Interviewer: What surface does this minibinder cover?

Designer: A patch of helices and loops on UPF0200 protein MmarC7_0527 from Methanococcus maripaludis, where arginines and lysines sit among nonpolar spots. All structures and binding changes here are computed, not measured.

Interviewer: The target sequence is: MKLIGITGMPGSGKSAITKLAEKYKITVVSMGDVVRHETSKQGLILNPENVGNTAVKLRELHGKEAIAIPCLNYVNEKYNCEDFVIIEGIRSIYEVNYLKKHAKLDIIAIHSSPKTRFDRLSGRNREDDSNDWNTFVERDERELNFSIGNVIALSDYMVVNEGNYNDFIHDLENTLKNIIKAD

The starting binder, our first template, is: MTFEEALEELGKRAVKKAKAKGFKDVEAKPEHADVELEGDLFVVEFEIVSDNRQLFFEFKIDKDNKILN

Backbone model:
Amino acid sequence: MKLIGITGMPGSGKSAITKLAEKYKITVVSMGDVVRHETSKQGLILNPENVGNTAVKLRELHGKEAIAIPCLNYVNEKYNCEDFVIIEGIRSIYEVNYLKKHAKLDIIAIHSSPKTRFDRLSGRNREDDSNDWNTFVERDERELNFSIGNVIALSDYMVVNEGNYNDFIHDLENTLKNIIKAD
Amino acid sequence: MTFEEALEELGKRAVKKAKAKGFKDVEAKPEHADVELEGDLFVVEFEIVSDNRQLFFEFKIDKDNKILN
Repeated sequence: MKLIGITGMPGSGKSAITKLAEKYKITVVSMGDVVRHETSKQGLILNPENVGNTAVKLRELHGKEAIAIPCLNYVNEKYNCEDFVIIEGIRSIYEVNYLKKHAKLDIIAIHSSPKTRFDRLSGRNREDDSNDWNTFVERDERELNFSIGNVIALSDYMVVNEGNYNDFIHDLENTLKNIIKAD
Repeated sequence: MTFEEALEELGKRAVKKAKAKGFKDVEAKPEHADVELEGDLFVVEFEIVSDNRQLFFEFKIDKDNKILN
């Protein structure tokens, strides 16, 4: 089984991989799904408090590799017979290092410039959030502090989403097909 | 409401907002939502694509699974 990791800054268009995965019948697992799965296993309802407490417990148990350990366990338990599984929402170089040490993994980074990502997020009709550049920059800084910049810079493939959406989807699909053929 | 019911409602709101911006033939499925935890809130994001353009619609859900504006 080979893992295909998807990463990118907020607003880069990472969710496009989900539609492509449906086309190729590839299972997608997000890091967030793993935390919510762990929460449900404890018999807890899915709300921000219970999910947040679960995430804290996972960080206490596993340190900087926090979600990657239960993620790999979940994938191996449920999807062991699959040739490929897409892991969405990888944001930490420590999680990448854990997954590469214990499985075959290629990372696709999706890149868009800050201005383009800001314009996409500004399309929301929220009065305060969509037009505040400083709030947008603060969100990016939080992601960079979790080392998403290292994950992007050290990725195996880079797909740019800075112009025509159909061109982006074509490039992403070709990248995915190349990974599948090379395995 | 449940988390799943909240996601379904948010998908409907995202489609409505996209249509108000002139997007046509759009959908927003709960399984395609990006859900992140930020502090005490779920931050839910839908990507809406039409005519080679894309926009993101972001929503927040509080600790009681109540949709915030």

The first step swaps binder D to V at position 40, a loop residue grazing target P48. What happens?

Designer: Predicted binding is weaker. Valine also grazes P48, and binder E38 loses its salt bridge to target R139, with no evident link to the swap. Only improvements replace the template, so it stays.

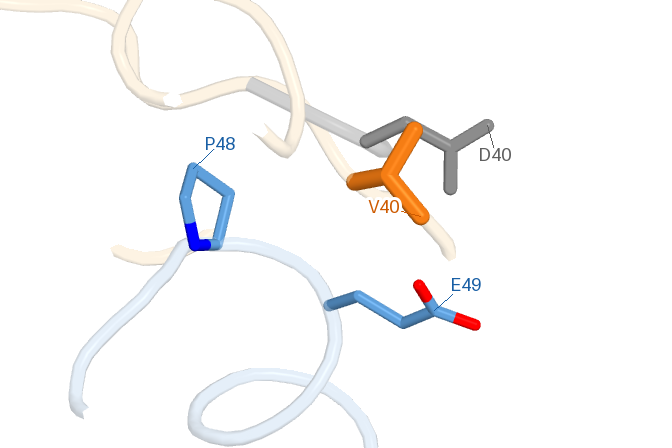
D to V at position 40 near target P48 and E49, with the old side chain gray, the new orange and target residues blue. The close-ups each come from a single predicted structure, whose polar contacts are dashed; the description keeps to bonds found in a majority of the models.

Interviewer: Next come F to R at position 42, which rests against target N47, P48 and V51, and R to M at position 53, which lacks steady contact.

Designer: The calculation strongly disfavors the pair and yields no reliable complex. Putting charge into a largely nonpolar contact may be responsible, though neither swap is isolated.

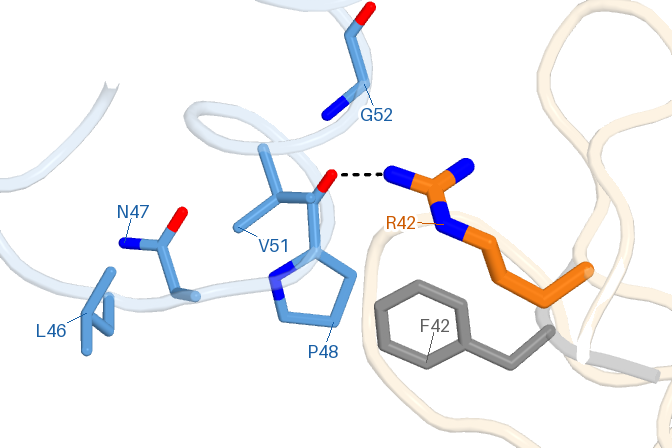
F to R at position 42, with target N47, P48 and V51.

Interviewer: And Q to T at position 54? The glutamine hydrogen-bonds to target R120 and N161 and touches Y165.

Designer: That is predicted to be neutral. Threonine keeps only contact with R120, but binder E47 settles against target G13 and S15, perhaps compensating.

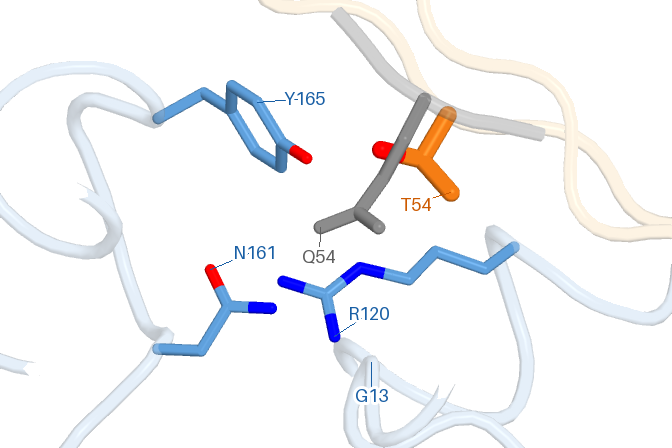
Q to T at position 54, with target R120, N161 and Y165.

Interviewer: What about F to I at position 42, on target P48, with V to P at position 49, on target Y165?

Designer: Predicted binding is far weaker, and the binder's placement becomes uncertain. Proline may disrupt the second strand, or isoleucine may fill the ring's space poorly.

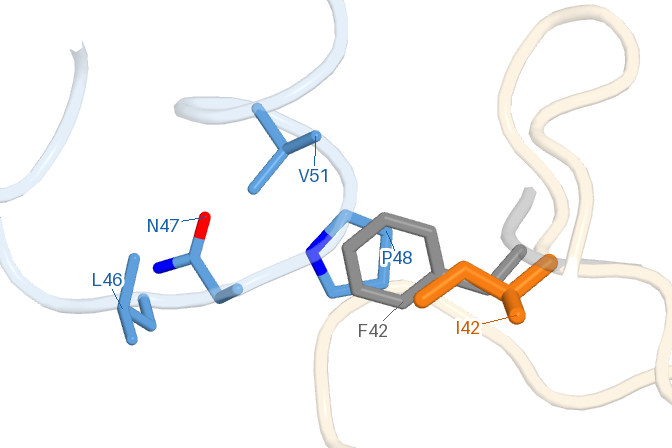
F to I at position 42, with target N47, P48 and V51.

Interviewer: D to N at position 62, in a loop just reaching target P48?

Designer: Predicted binding is essentially unchanged, as is that contact. Binder E38 again loses its bridge to target R139, so that loss alone probably doesn't explain the first step.

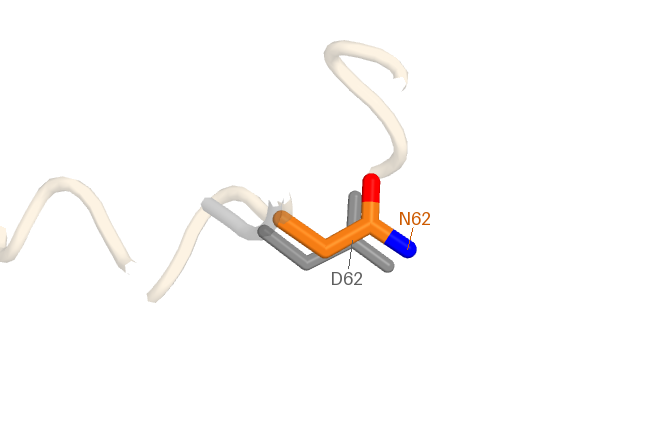
D to N at position 62, with no target residue close enough to draw.

Interviewer: N to D at position 52, whose amide hydrogen-bonds to target N166?

Designer: The predicted effect is neutral. Aspartate bonds to target N164 instead, apparently an even trade.

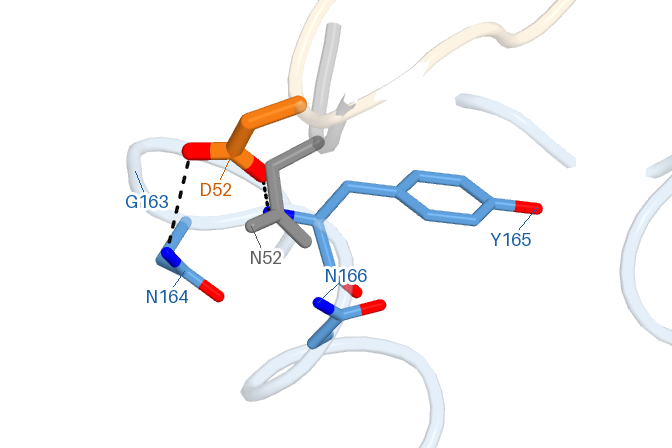
N to D at position 52, with target N164, Y165 and N166.

Interviewer: Now Q to W at position 54, bonded to target R120 and N161, and K to M at position 63, whose backbone bonds to target N47.

Designer: Together they are predicted to be highly deleterious, leaving no trustworthy binding mode. Methionine could keep a backbone bond, so I suspect tryptophan's bulk, without proof.

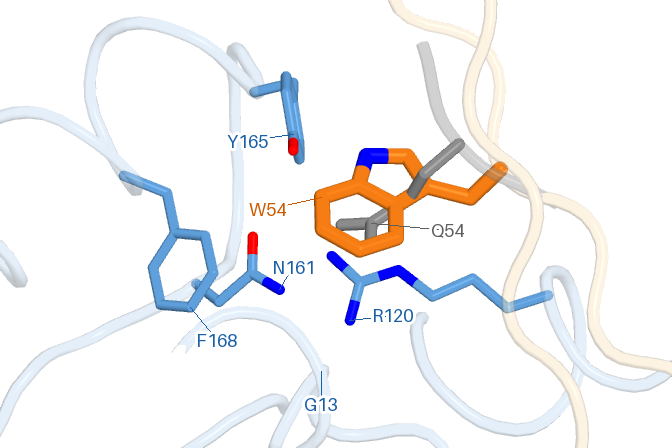
Q to W at position 54, with target R120, N161, Y165 and F168.

Interviewer: F to M at position 56, which lies against target G11, R120 and L121?

Designer: The calculation has no real preference. Methionine preserves those contacts and the backbone hydrogen bond to R120, suggesting another large nonpolar side chain can serve.

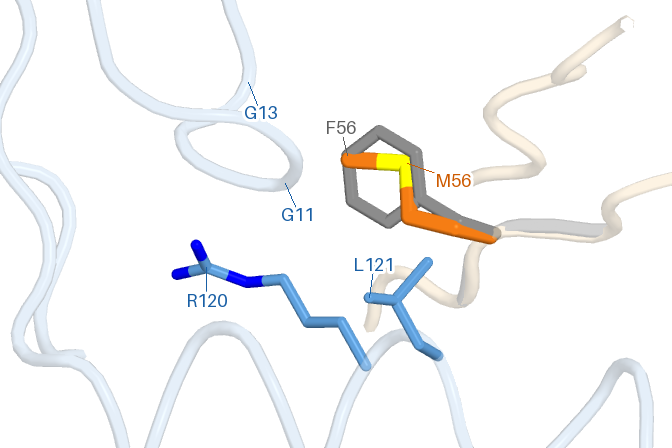
F to M at position 56, with target G11, R120 and L121.

Interviewer: L to Y at position 55, on the third strand against target R120?

Designer: Predicted binding is stronger, and this becomes the template. Tyrosine only skims R120, and binder Q54 loses its bond there. However, binder N52 gains a backbone hydrogen bond with target Y165, and binder H32 reaches target K19. The benefit may come from shifted seating.

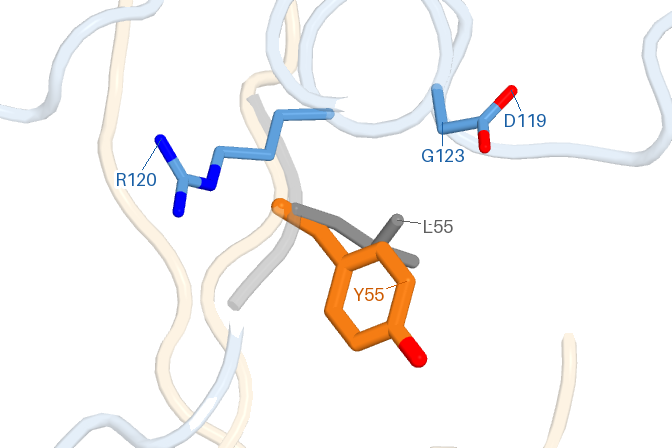
L to Y at position 55, with target D119, R120 and G123.

Interviewer: Then Y to L at position 55, beside target R120, plus E to D at position 58, salt-bridged to target R139?

Designer: The predicted effect is negative. Leucine returns to R120, while the shorter aspartate loses the bridge. Undoing the previous gain could suffice, so aspartate's share is unclear.

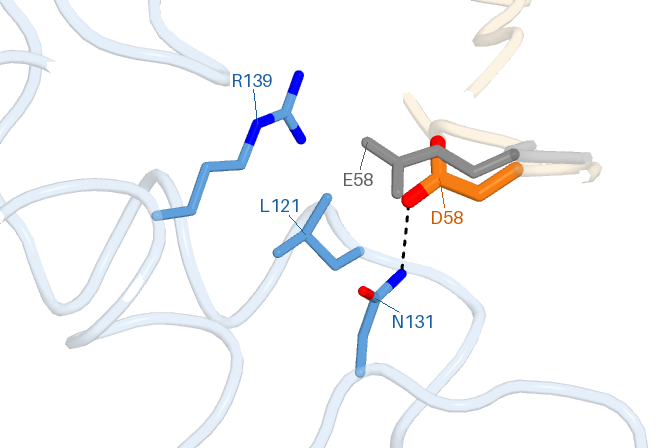
E to D at position 58, with target L121 and R139.

Interviewer: Consider L to A at position 10, a helix residue without steady target contact, and N to L at position 65, which touches target N47 and bonds to L46's backbone.

Designer: The calculation favors the pair, and both enter the template. Leucine gives up the hydrogen bond but stays against N47. Binder F42 gains contact with target L46, and binder E47 bridges to target K19. Nonpolar packing may suit this target loop, though the alanine could contribute.

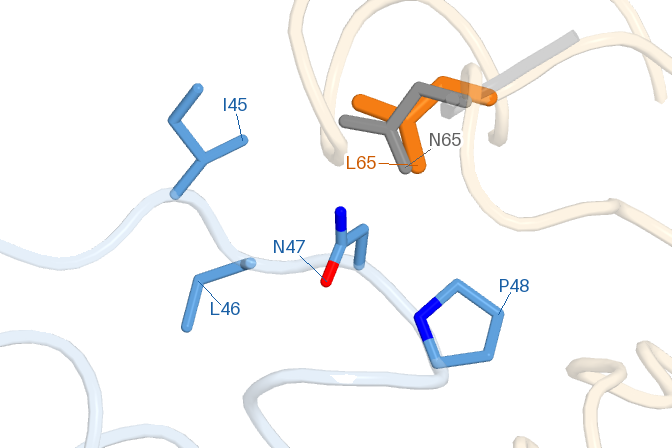
N to L at position 65, with target L46, N47 and P48.

Interviewer: How about F to L at position 42, covering target L46, N47, P48 and V51, with F to T at position 56, covering target G11, R120 and L121?

Designer: This is expected to be a weaker binder. Leucine loses L46 and V51; threonine loses G11 but keeps the backbone bonds. The smaller side chains probably cover too little.

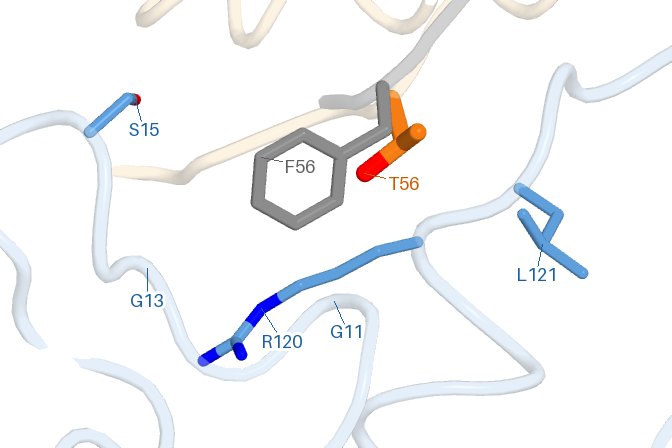
F to T at position 56, with target G11, R120 and L121.

Interviewer: F to Y at position 57, brushing target S122, with L to N at position 65, against target N47?

Designer: Predicted binding weakens. Tyrosine meets target R124 and asparagine regains its bond, but binder F42 loses target L46. That fits a preference for leucine at 65 without isolating it.

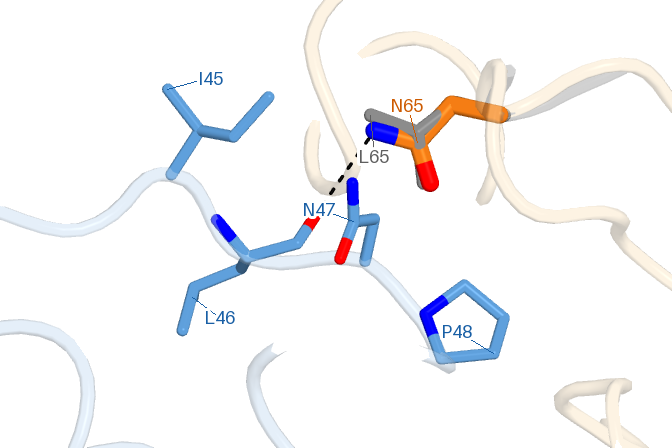
L to N at position 65, with target L46, N47 and P48.

Interviewer: Q to F at position 54? Glutamine now bonds to target N161 and touches Y165 and F168.

Designer: The swap is predicted to be deleterious. The ring additionally reaches target G13 and R120 but cannot make the hydrogen bond. Since threonine was tolerated without that bond on an earlier template, bulk may be the problem.

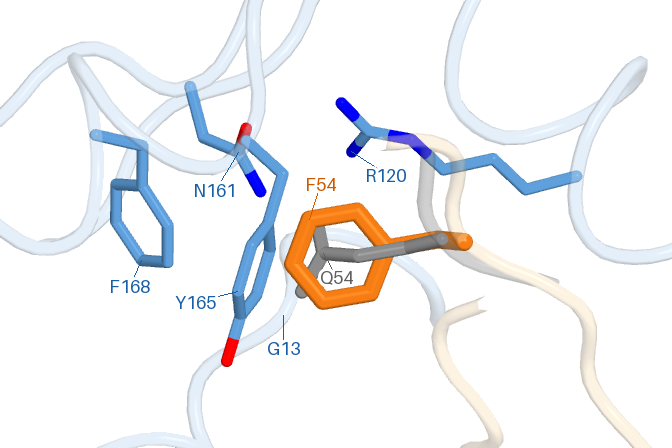
Q to F at position 54, with target R120, N161, Y165 and F168.

Interviewer: Take E to I at position 31, lightly touching target T18 and E22, and E to L at position 45, grazing target L121.

Designer: The calculation disfavors them. Isoleucine meets target K19 and leucine settles on L121, but binder H32 loses its contacts with target T18 and K19 and its bond to E22, possibly outweighing the gains.

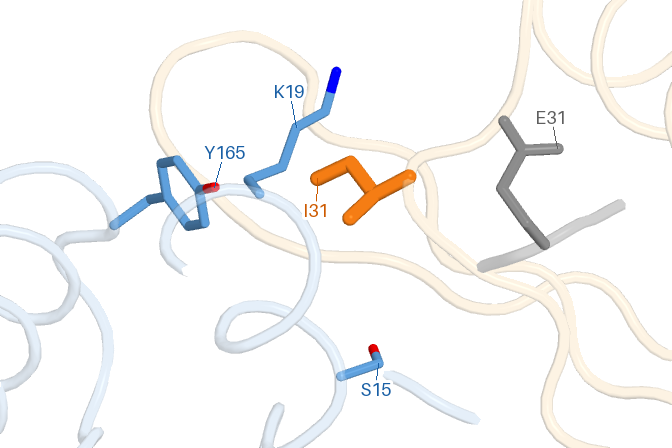
E to I at position 31, with target S15, K19 and Y165 and the old binder overlaid on the new pose.

Interviewer: And E to S at position 31 alone, at that same edge by target T18 and E22?

Designer: Its predicted effect is negative. Serine hardly reaches target K19, and binder H32 lets go of target K19 and E22. Both replacements suggest glutamate helps position the histidine's loop.

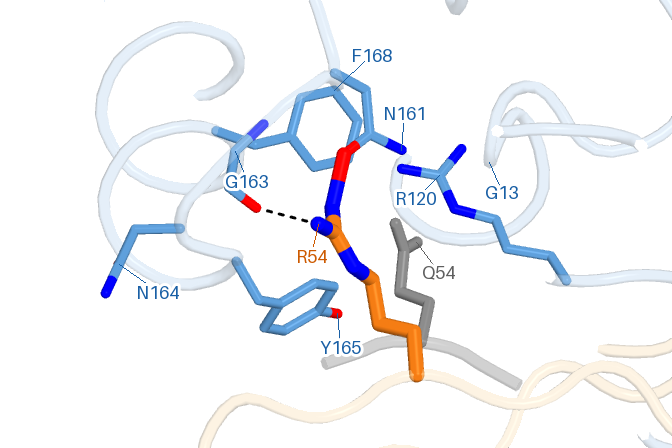
E to S at position 31, with target K19 and the old binder overlaid on the new pose.

Interviewer: E to P at position 36, salt-bridged to target R91, with Q to R at position 54, bonded to target N161?

Designer: That is expected to be a much weaker binder. Proline loses the bridge and may distort the first strand. Arginine bonds to target G163's backbone but sits near target R120, likely causing repulsion. Either could dominate.

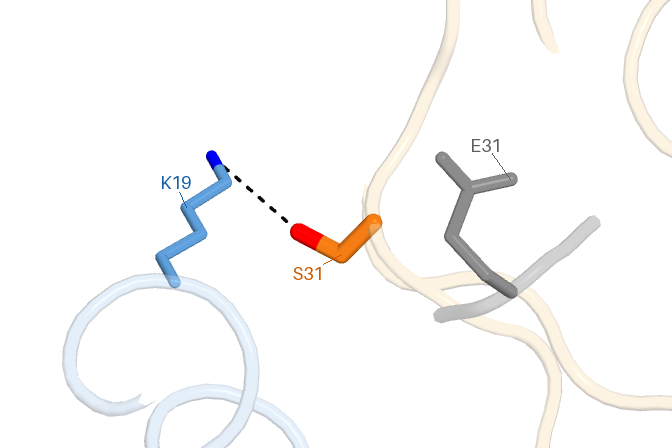
Q to R at position 54, with target R120, N161, G163 and Y165.

Interviewer: E to D at position 38, bridging target R139 and R142, with I to Q at position 61, skimming target P48?

Designer: Predicted binding is weaker. Aspartate holds only R142, probably for lack of reach. Glutamine still skims P48, but might disturb the binder's own packing.

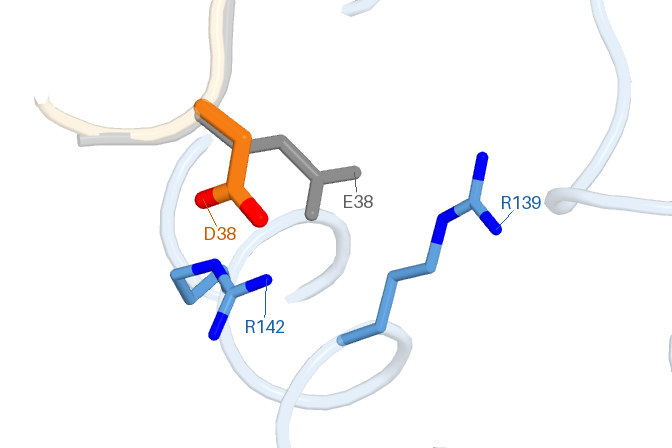
E to D at position 38, with target R139 and R142.

Interviewer: Which design comes out best overall?

Designer: The template carrying A10, Y55 and L65, predicted to bind far more strongly than the start: MTFEEALEEAGKRAVKKAKAKGFKDVEAKPEHADVELEGDLFVVEFEIVSDNRQYFFEFKIDKDLKILN

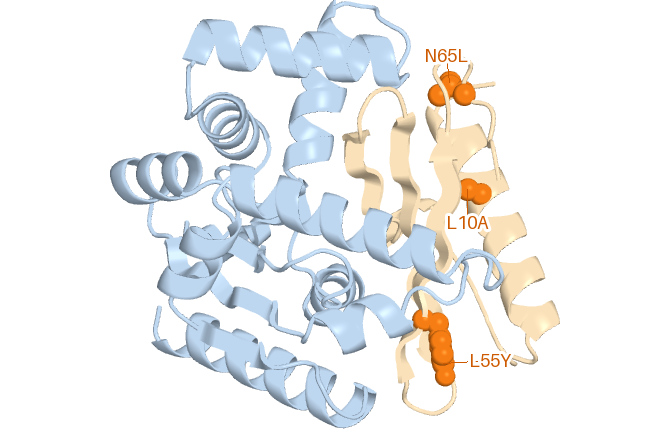
The final complex, with the target pale blue, the binder pale orange and side chains that differ from the start as orange spheres.

Interviewer: So what does this target want from a binder?

Designer: The predictions favor large nonpolar side chains on its loops: phenylalanine at binder position 42 over target L46, N47, P48 and V51, probably leucine at 65 alongside, and phenylalanine or methionine at 56 against target G11, R120 and L121. They favor keeping glutamates at binder positions 36, 38 and 58, facing the target's arginines. Binder Y55 and E31 seem to help indirectly, by seating binder N52 and H32. Position 54 appears to suit a modest, uncharged polar residue. The calculation argues against bulk or positive charge there and, less certainly because those swaps came paired, against strand prolines, shortened acids and replacing binder F42.